The target is bacterial thioredoxin: MMSTFIETEDTKFAENIKKDTGLALVLFKSEWCPSCKRLWPVAEKISNDYKNKVNFFWTDASKNLKIATEYGVLAIPTLILFKGGIEKARNIGYLTENDLRAFIDKNA

The starting binder is a nanobody, numbered sequentially along its chain: QVQLQESGGGLVQAGGSLRLSCAASGSSISGSAMGWYRQAPGKQREFVAISNSEKIDYAGSVKGRFTISRDNAKNTVYLQMNSLEPEDTAVYYCNVLFDGRFYWGQGTQVTVSA

Backbone model:
Amino acid sequence: MMSTFIETEDTKFAENIKKDTGLALVLFKSEWCPSCKRLWPVAEKISNDYKNKVNFFWTDASKNLKIATEYGVLAIPTLILFKGGIEKARNIGYLTENDLRAFIDKNA
Amino acid sequence: QVQLQESGGGLVQAGGSLRLSCAASGSSISGSAMGWYRQAPGKQREFVAISNSEKIDYAGSVKGRFTISRDNAKNTVYLQMNSLEPEDTAVYYCNVLFDGRFYWGQGTQVTVSA
Repeated sequence: MMSTFIETEDTKFAENIKKDTGLALVLFKSEWCPSCKRLWPVAEKISNDYKNKVNFFWTDASKNLKIATEYGVLAIPTLILFKGGIEKARNIGYLTENDLRAFIDKNA
Repeated sequence: QVQLQESGGGLVQAGGSLRLSCAASGSSISGSAMGWYRQAPGKQREFVAISNSEKIDYAGSVKGRFTISRDNAKNTVYLQMNSLEPEDTAVYYCNVLFDGRFYWGQGTQVTVSA
């Protein structure tokens, strides 16, 4: 099992993200998005490497409009890092493995 | 920039049909995912249907009654709505996912009377 990502959605976000006292990384994506498809295997690998440090979630931004609107997600893929339920950083667009690792390390 | 204009909304009796159109300008929609969404009074905007050149998906509440289609030559996407129910009353919006970014139309009102 390579991925530790958990799907979150409009009705589960508060329980999954806002109540978390640690680090959570949320990937906004859609199956309709080619660059999201390129990012996914990179994100899966990183999720395994960081499974003891960061909780990983994804959501379908084409269908979970409440969350996407609340956090101003106008483009995908978008990664948002939360600490204690508060947004700490975000990245818009594709990231390489090295850049995703740096994104997490810089903000963790 | 892509600009979207919905049309075809109106008042219809329950059991009736309407066809919505969404005309795009500024860029070709060929190859892009196009979607239909709706927002009933006092509710959040919700997913209805989405398609690209390869696949189509529908919200469970409309599957079998609504059909999304597209005409790339006219740069237009359609939503055929059959067997309409009062619960389908909403402002209907189209969008396009172009180069990773969502673009929205202004919406068209659909009202289904009992």

All structures and binding changes here come from computer prediction, not from laboratory measurement.

## Candidate 1

Is the I50L, G100F variant better, worse or tied with the starting design? Tied, by prediction, so the start remains the running best.

The binder docks differently. Its position 50, in CDR2, leaves target Trp32 for Leu65 and Lys66. In CDR3, Phe100 keeps glycine's backbone hydrogen bond to target Ile76 and adds packing on Trp32, Cys33, Pro34 and Ile76, without net benefit.

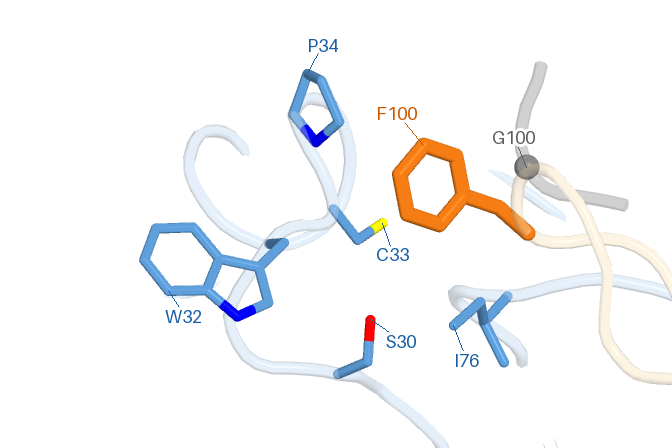
G100F beside target Trp32, Cys33, Pro34 and Ile76, with the old side chain gray, the new one orange and target residues blue. These views use one predicted model apiece and draw its polar contacts as dashes; the text follows the consensus of the predictions, so the two can differ.

## Candidate 2

Do G100Y and F102L give the target a stronger partner than the running best? No, a far weaker one is predicted.

Binder Phe102, in CDR3, normally rests on target Ala61 and Ile76 and forms a backbone hydrogen bond with Leu74. Leucine may fill that space poorly, but no reliable complex emerges, and Tyr100 could share the blame.

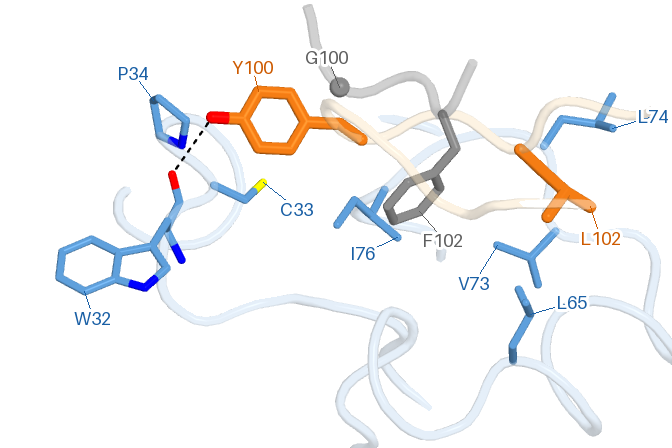
G100Y and F102L with target Trp32, Leu74 and Ile76.

## Candidate 3

Are R101G and F102L positive, negative or null for affinity? Strongly negative, the model suggests.

Binder Arg101 only grazes target Leu74 and Ala75, though glycine could loosen CDR3. Docking is again uncertain, and the repeat of F102L casts suspicion on losing the aromatic ring.

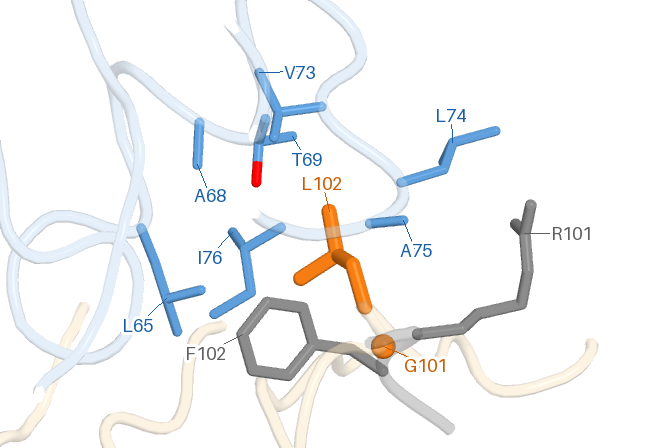
F102L and R101G with target Leu74, Ala75 and Ile76.

## Candidate 4

What happens to affinity when L97Y and R101N enter the binder? Predicted affinity falls sharply.

Leu97, in the binder's CDR3, nestles against target Trp32, Cys33 and Ile76. Tyrosine may fit this nonpolar patch badly, but without a dependable structure its effect cannot be separated from that of Asn101.

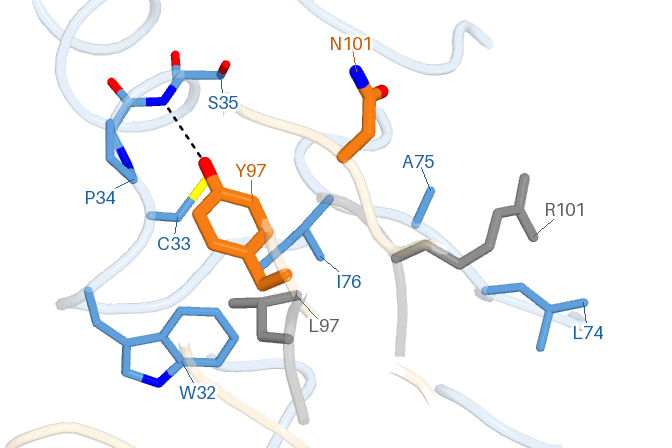
L97Y and R101N with target Trp32, Cys33, Ala75 and Ile76.

## Candidate 5

Does the S51L, K55E variant enhance binding? No, it reduces modelled binding.

In CDR2, binder Lys55 forms a salt bridge with target Glu31 and lies against Trp32. Glutamate loses both contacts and puts like charges together, a plausible cause even though binder Asp57 no longer sits near Glu31. Leu51 also gives up serine's faint touch on Trp32.

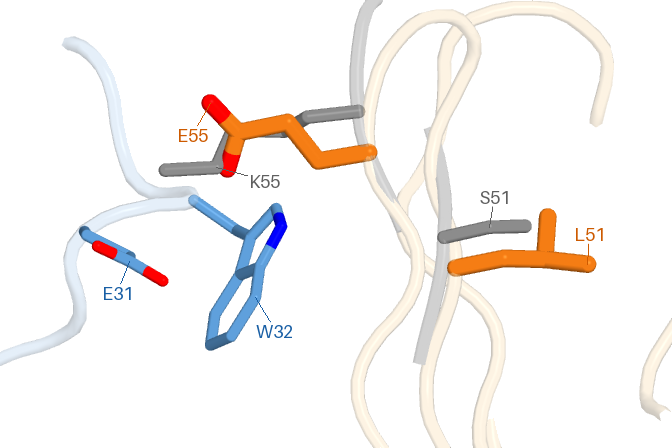
K55E and S51L with target Glu31 and Trp32.

## Candidate 6

Is the S28D, I56T, G100S variant better, worse or a tie? Better, by prediction, and it becomes the running best.

Binder Ser100 keeps the backbone bond to target Ile76 and adds a hydrogen bond to Ser35. That may explain the gain, although no mutation is isolated. Position 28, in CDR1, has no lasting target contact either way, and position 56, in CDR2, still just brushes Trp32.

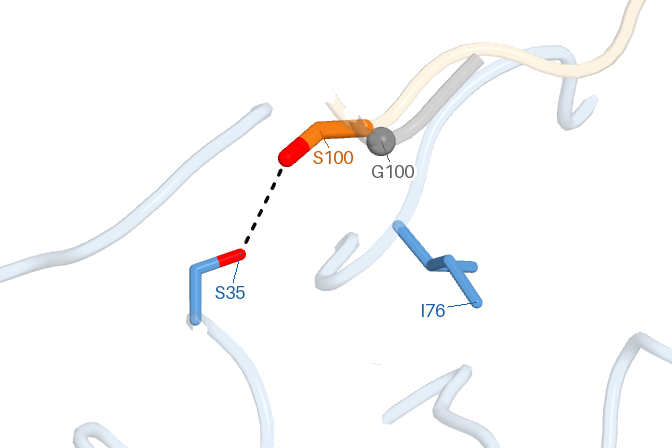
G100S with target Ser35 and Ile76.

## Candidate 7

Do M34A and T56M make a stronger partner for the target? Yes, a stronger one is predicted, and both carry forward into the new running best.

The contacts do not explain this. Binder position 34, in CDR1, makes no stable contact before or after, and Met56 skims target Trp32 as threonine does.

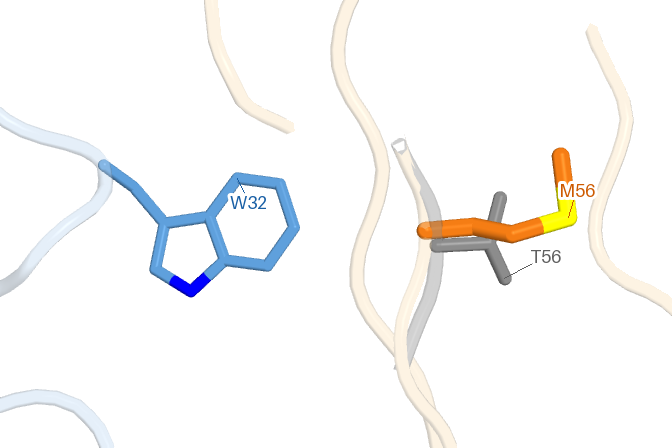
T56M with target Trp32.

## Candidate 8

How do S51E, K55R and L97Y rate for affinity: positive, negative or null? Strongly negative, most likely, according to the model.

No trustworthy complex forms. Arginine keeps the positive charge that binder position 55 offers target Glu31, while Glu51 adds a charge near Trp32. Tyr97, replacing leucine against target Cys33 and Ile76, is a recurring suspect.

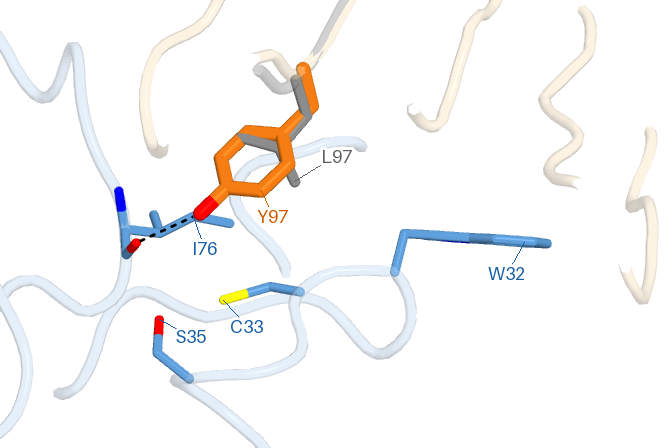
L97Y with target Trp32, Cys33 and Ile76.

## Candidate 9

What do D99G and F102I do to affinity? Computed affinity drops steeply.

Binder Asp99, in CDR3, has no persistent target contact, whereas Phe102 here covers target Ala61, Leu74 and Ile76. Isoleucine, like leucine, may be a poor substitute for a flat ring, though Gly99 could also unsettle the loop. The docking is too uncertain to tell.

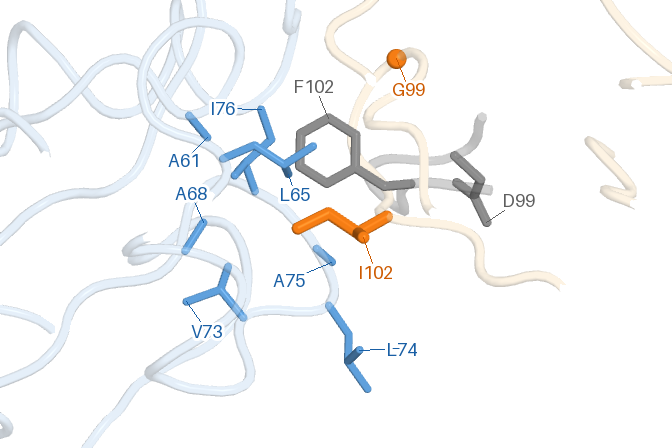
F102I and D99G with target Ala61, Leu74 and Ile76.

## Candidate 10

Does combining I50V with L97D enhance binding? No, predicted binding is greatly reduced.

Valine shortens the binder side chain that meets target Trp32, and aspartate brings a charge to the patch formed by Cys33 and Ile76. Burying a charge is generally costly, but no credible structure is available to confirm that cause.

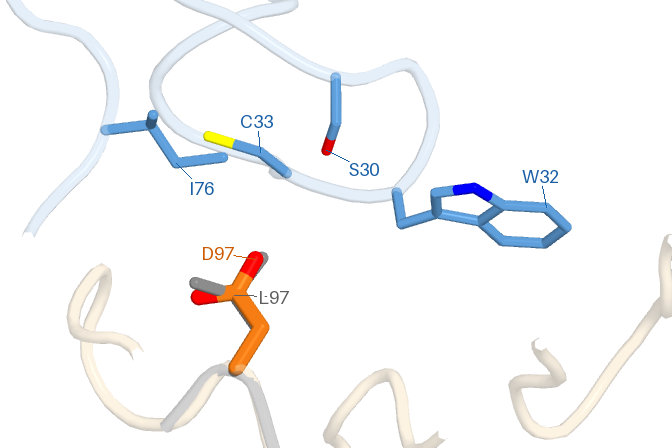
L97D with target Trp32, Cys33 and Ile76.

## Candidate 11

Do I50L, S100G and F102Y come out better, worse or tied? Worse, in the prediction.

Binder Tyr102 keeps the backbone bond to target Leu74 and gains hydrogen bonds to Ser62, but stops packing on Leu74. Leu50 still meets target Trp32, while Asp57 loses it and Gly100 drops the bond to Ser35. These losses seem to outweigh the new bonds.

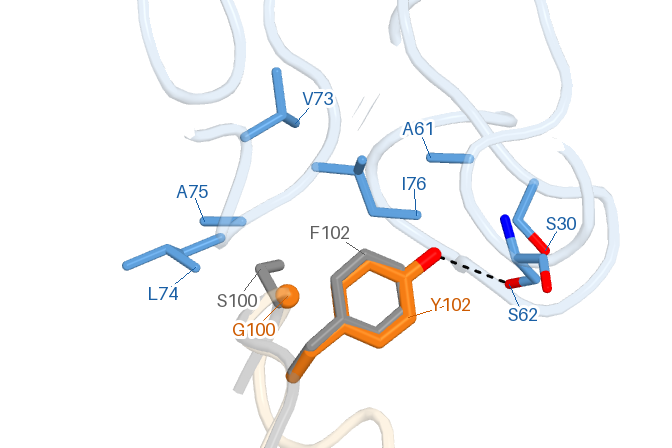
F102Y and S100G with target Ala61, Ser62, Leu74 and Ile76.

## Candidate 12

Would I50M, N52W and L97I give the target a stronger partner? No, the model expects a far weaker one.

Binder positions 50 and 52 stay on target Trp32, Phe47 joins them, and Ile97 trades Cys33 for Trp32. Meanwhile, binder Lys55 loses both Trp32 and its salt bridge to Glu31. Crowding around the tryptophan may displace it.

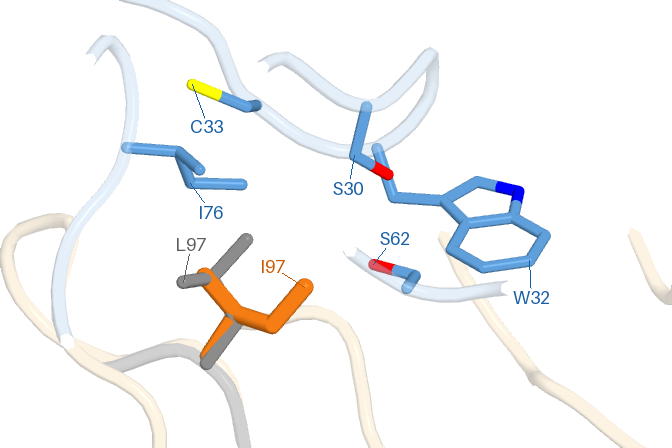
L97I with target Trp32, Cys33 and Ile76.

## Candidate 13

Are S51T, D57E and S100G positive, negative or null for affinity? Null, most likely, as modelled, so the running best stands.

Binder Glu57 does what aspartate does, bridging to target Lys63 and touching Trp32 while lying near the like-charged Glu31. Thr51 remains marginal. Gly100 loses the bond to target Ser35, so that bond is either modest in value or offset here.

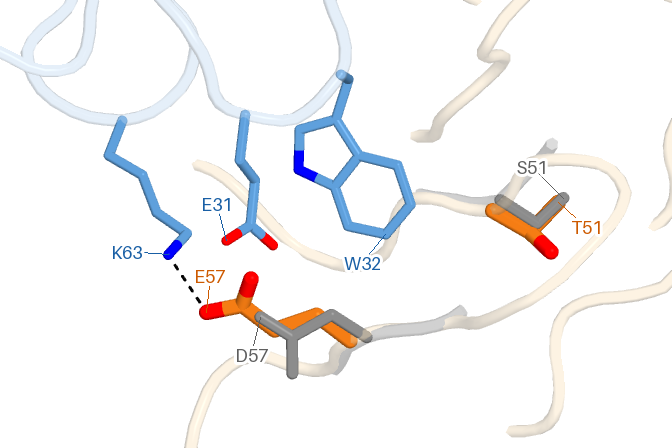
D57E and S51T with target Glu31, Trp32 and Lys63.

## Candidate 14

What happens to affinity with I50Y and S100D? Predicted affinity rises, making this the running best.

Binder Tyr50 offers target Trp32 an aromatic partner, and Asp100 keeps the bonds to Ser35 and Ile76 while supplying a charged hydrogen bond acceptor. Either could help. Elsewhere, binder Lys55 gains packing on target Glu31, and Phe102 stops packing on Leu74.

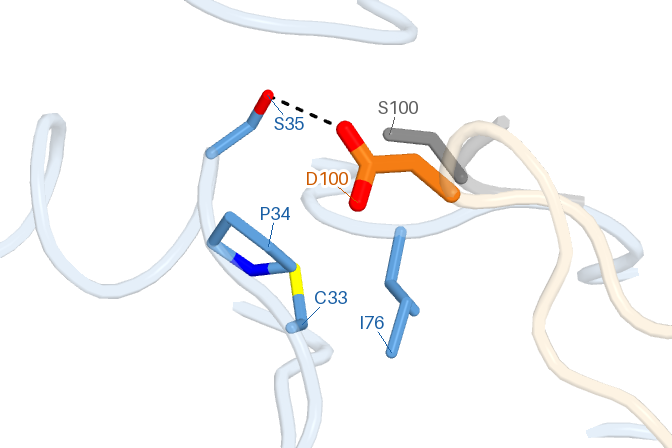
S100D with target Pro34, Ser35 and Ile76.

## Candidate 15

Does the Y50W, D100G variant enhance binding? No, computed binding is much reduced.

Binder Trp50 stays on target Trp32 and, like Phe102, now reaches Ser62. However, Gly100 loses the bond to Ser35, and Lys55 no longer packs on Glu31. Since Gly100 is tolerated in candidate 13, the bulkier tryptophan may also contribute.

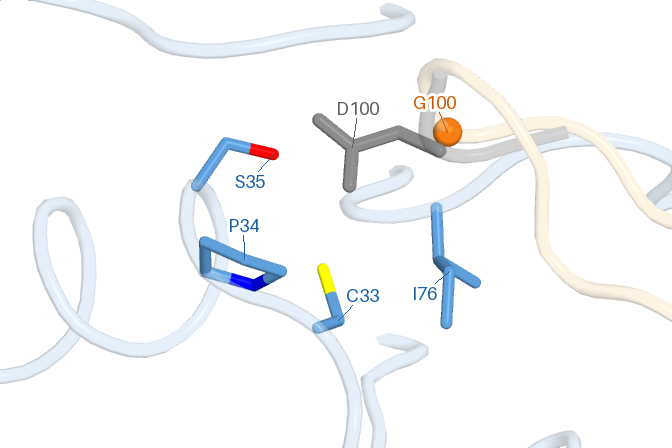
D100G with target Pro34, Ser35 and Ile76.

## Candidate 16

Is the Y50F, L97F, R101K variant better, worse or a tie? Far worse, by prediction, with no reliable docking.

In the binder, Phe50 removes a hydroxyl beside target Trp32, and Lys101 replaces an arginine resting on Ala75. Phe97 again puts a ring where leucine meets Trp32, Cys33 and Ile76, a likely but unproven problem.

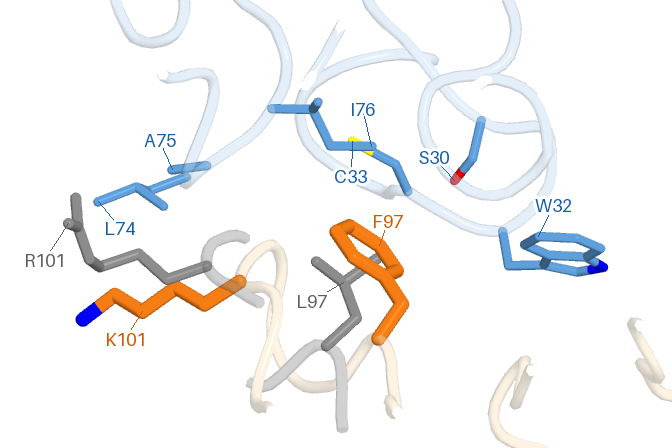
L97F and R101K with target Trp32, Cys33, Ala75 and Ile76.

## What this target wants

The overall best is candidate 14, which carries S28D, M34A, I50Y, I56M and G100D. It has a confidently modelled interface and is predicted to bind far better than the start.

Its sequence is: QVQLQESGGGLVQAGGSLRLSCAASGSDISGSAAGWYRQAPGKQREFVAYSNSEKMDYAGSVKGRFTISRDNAKNTVYLQMNSLEPEDTAVYYCNVLFDDRFYWGQGTQVTVSA

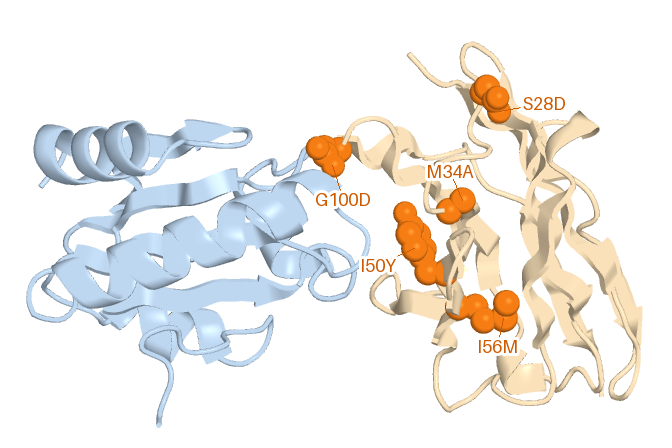
The final complex, with the target pale blue, the binder pale orange and side chains that differ from the start as orange spheres.

The predictions favor surrounding target Trp32 with binder Ala33, Tyr50, Asn52, Lys55, Asp57 and Leu97. They also favor matched charges, with binder Lys55 facing Glu31 and an acidic residue at 57 facing Lys63.

In CDR3, they favor leucine at 97, phenylalanine at 102, and a small polar side chain at 100 that reaches target Ser35. The backbones of positions 100 and 102 bond to target Ile76 and Leu74. Binder framework residues Tyr37, Arg45, Phe47 and Trp104, never varied here, cover target Ser62, Lys63 and Leu65.

The predictions argue against replacing binder Leu97 or Phe102, reversing the charge at 55, or placing tryptophan at 50 or 52. Each warning rests on combined mutations, and extra contacts alone do not guarantee better predicted binding.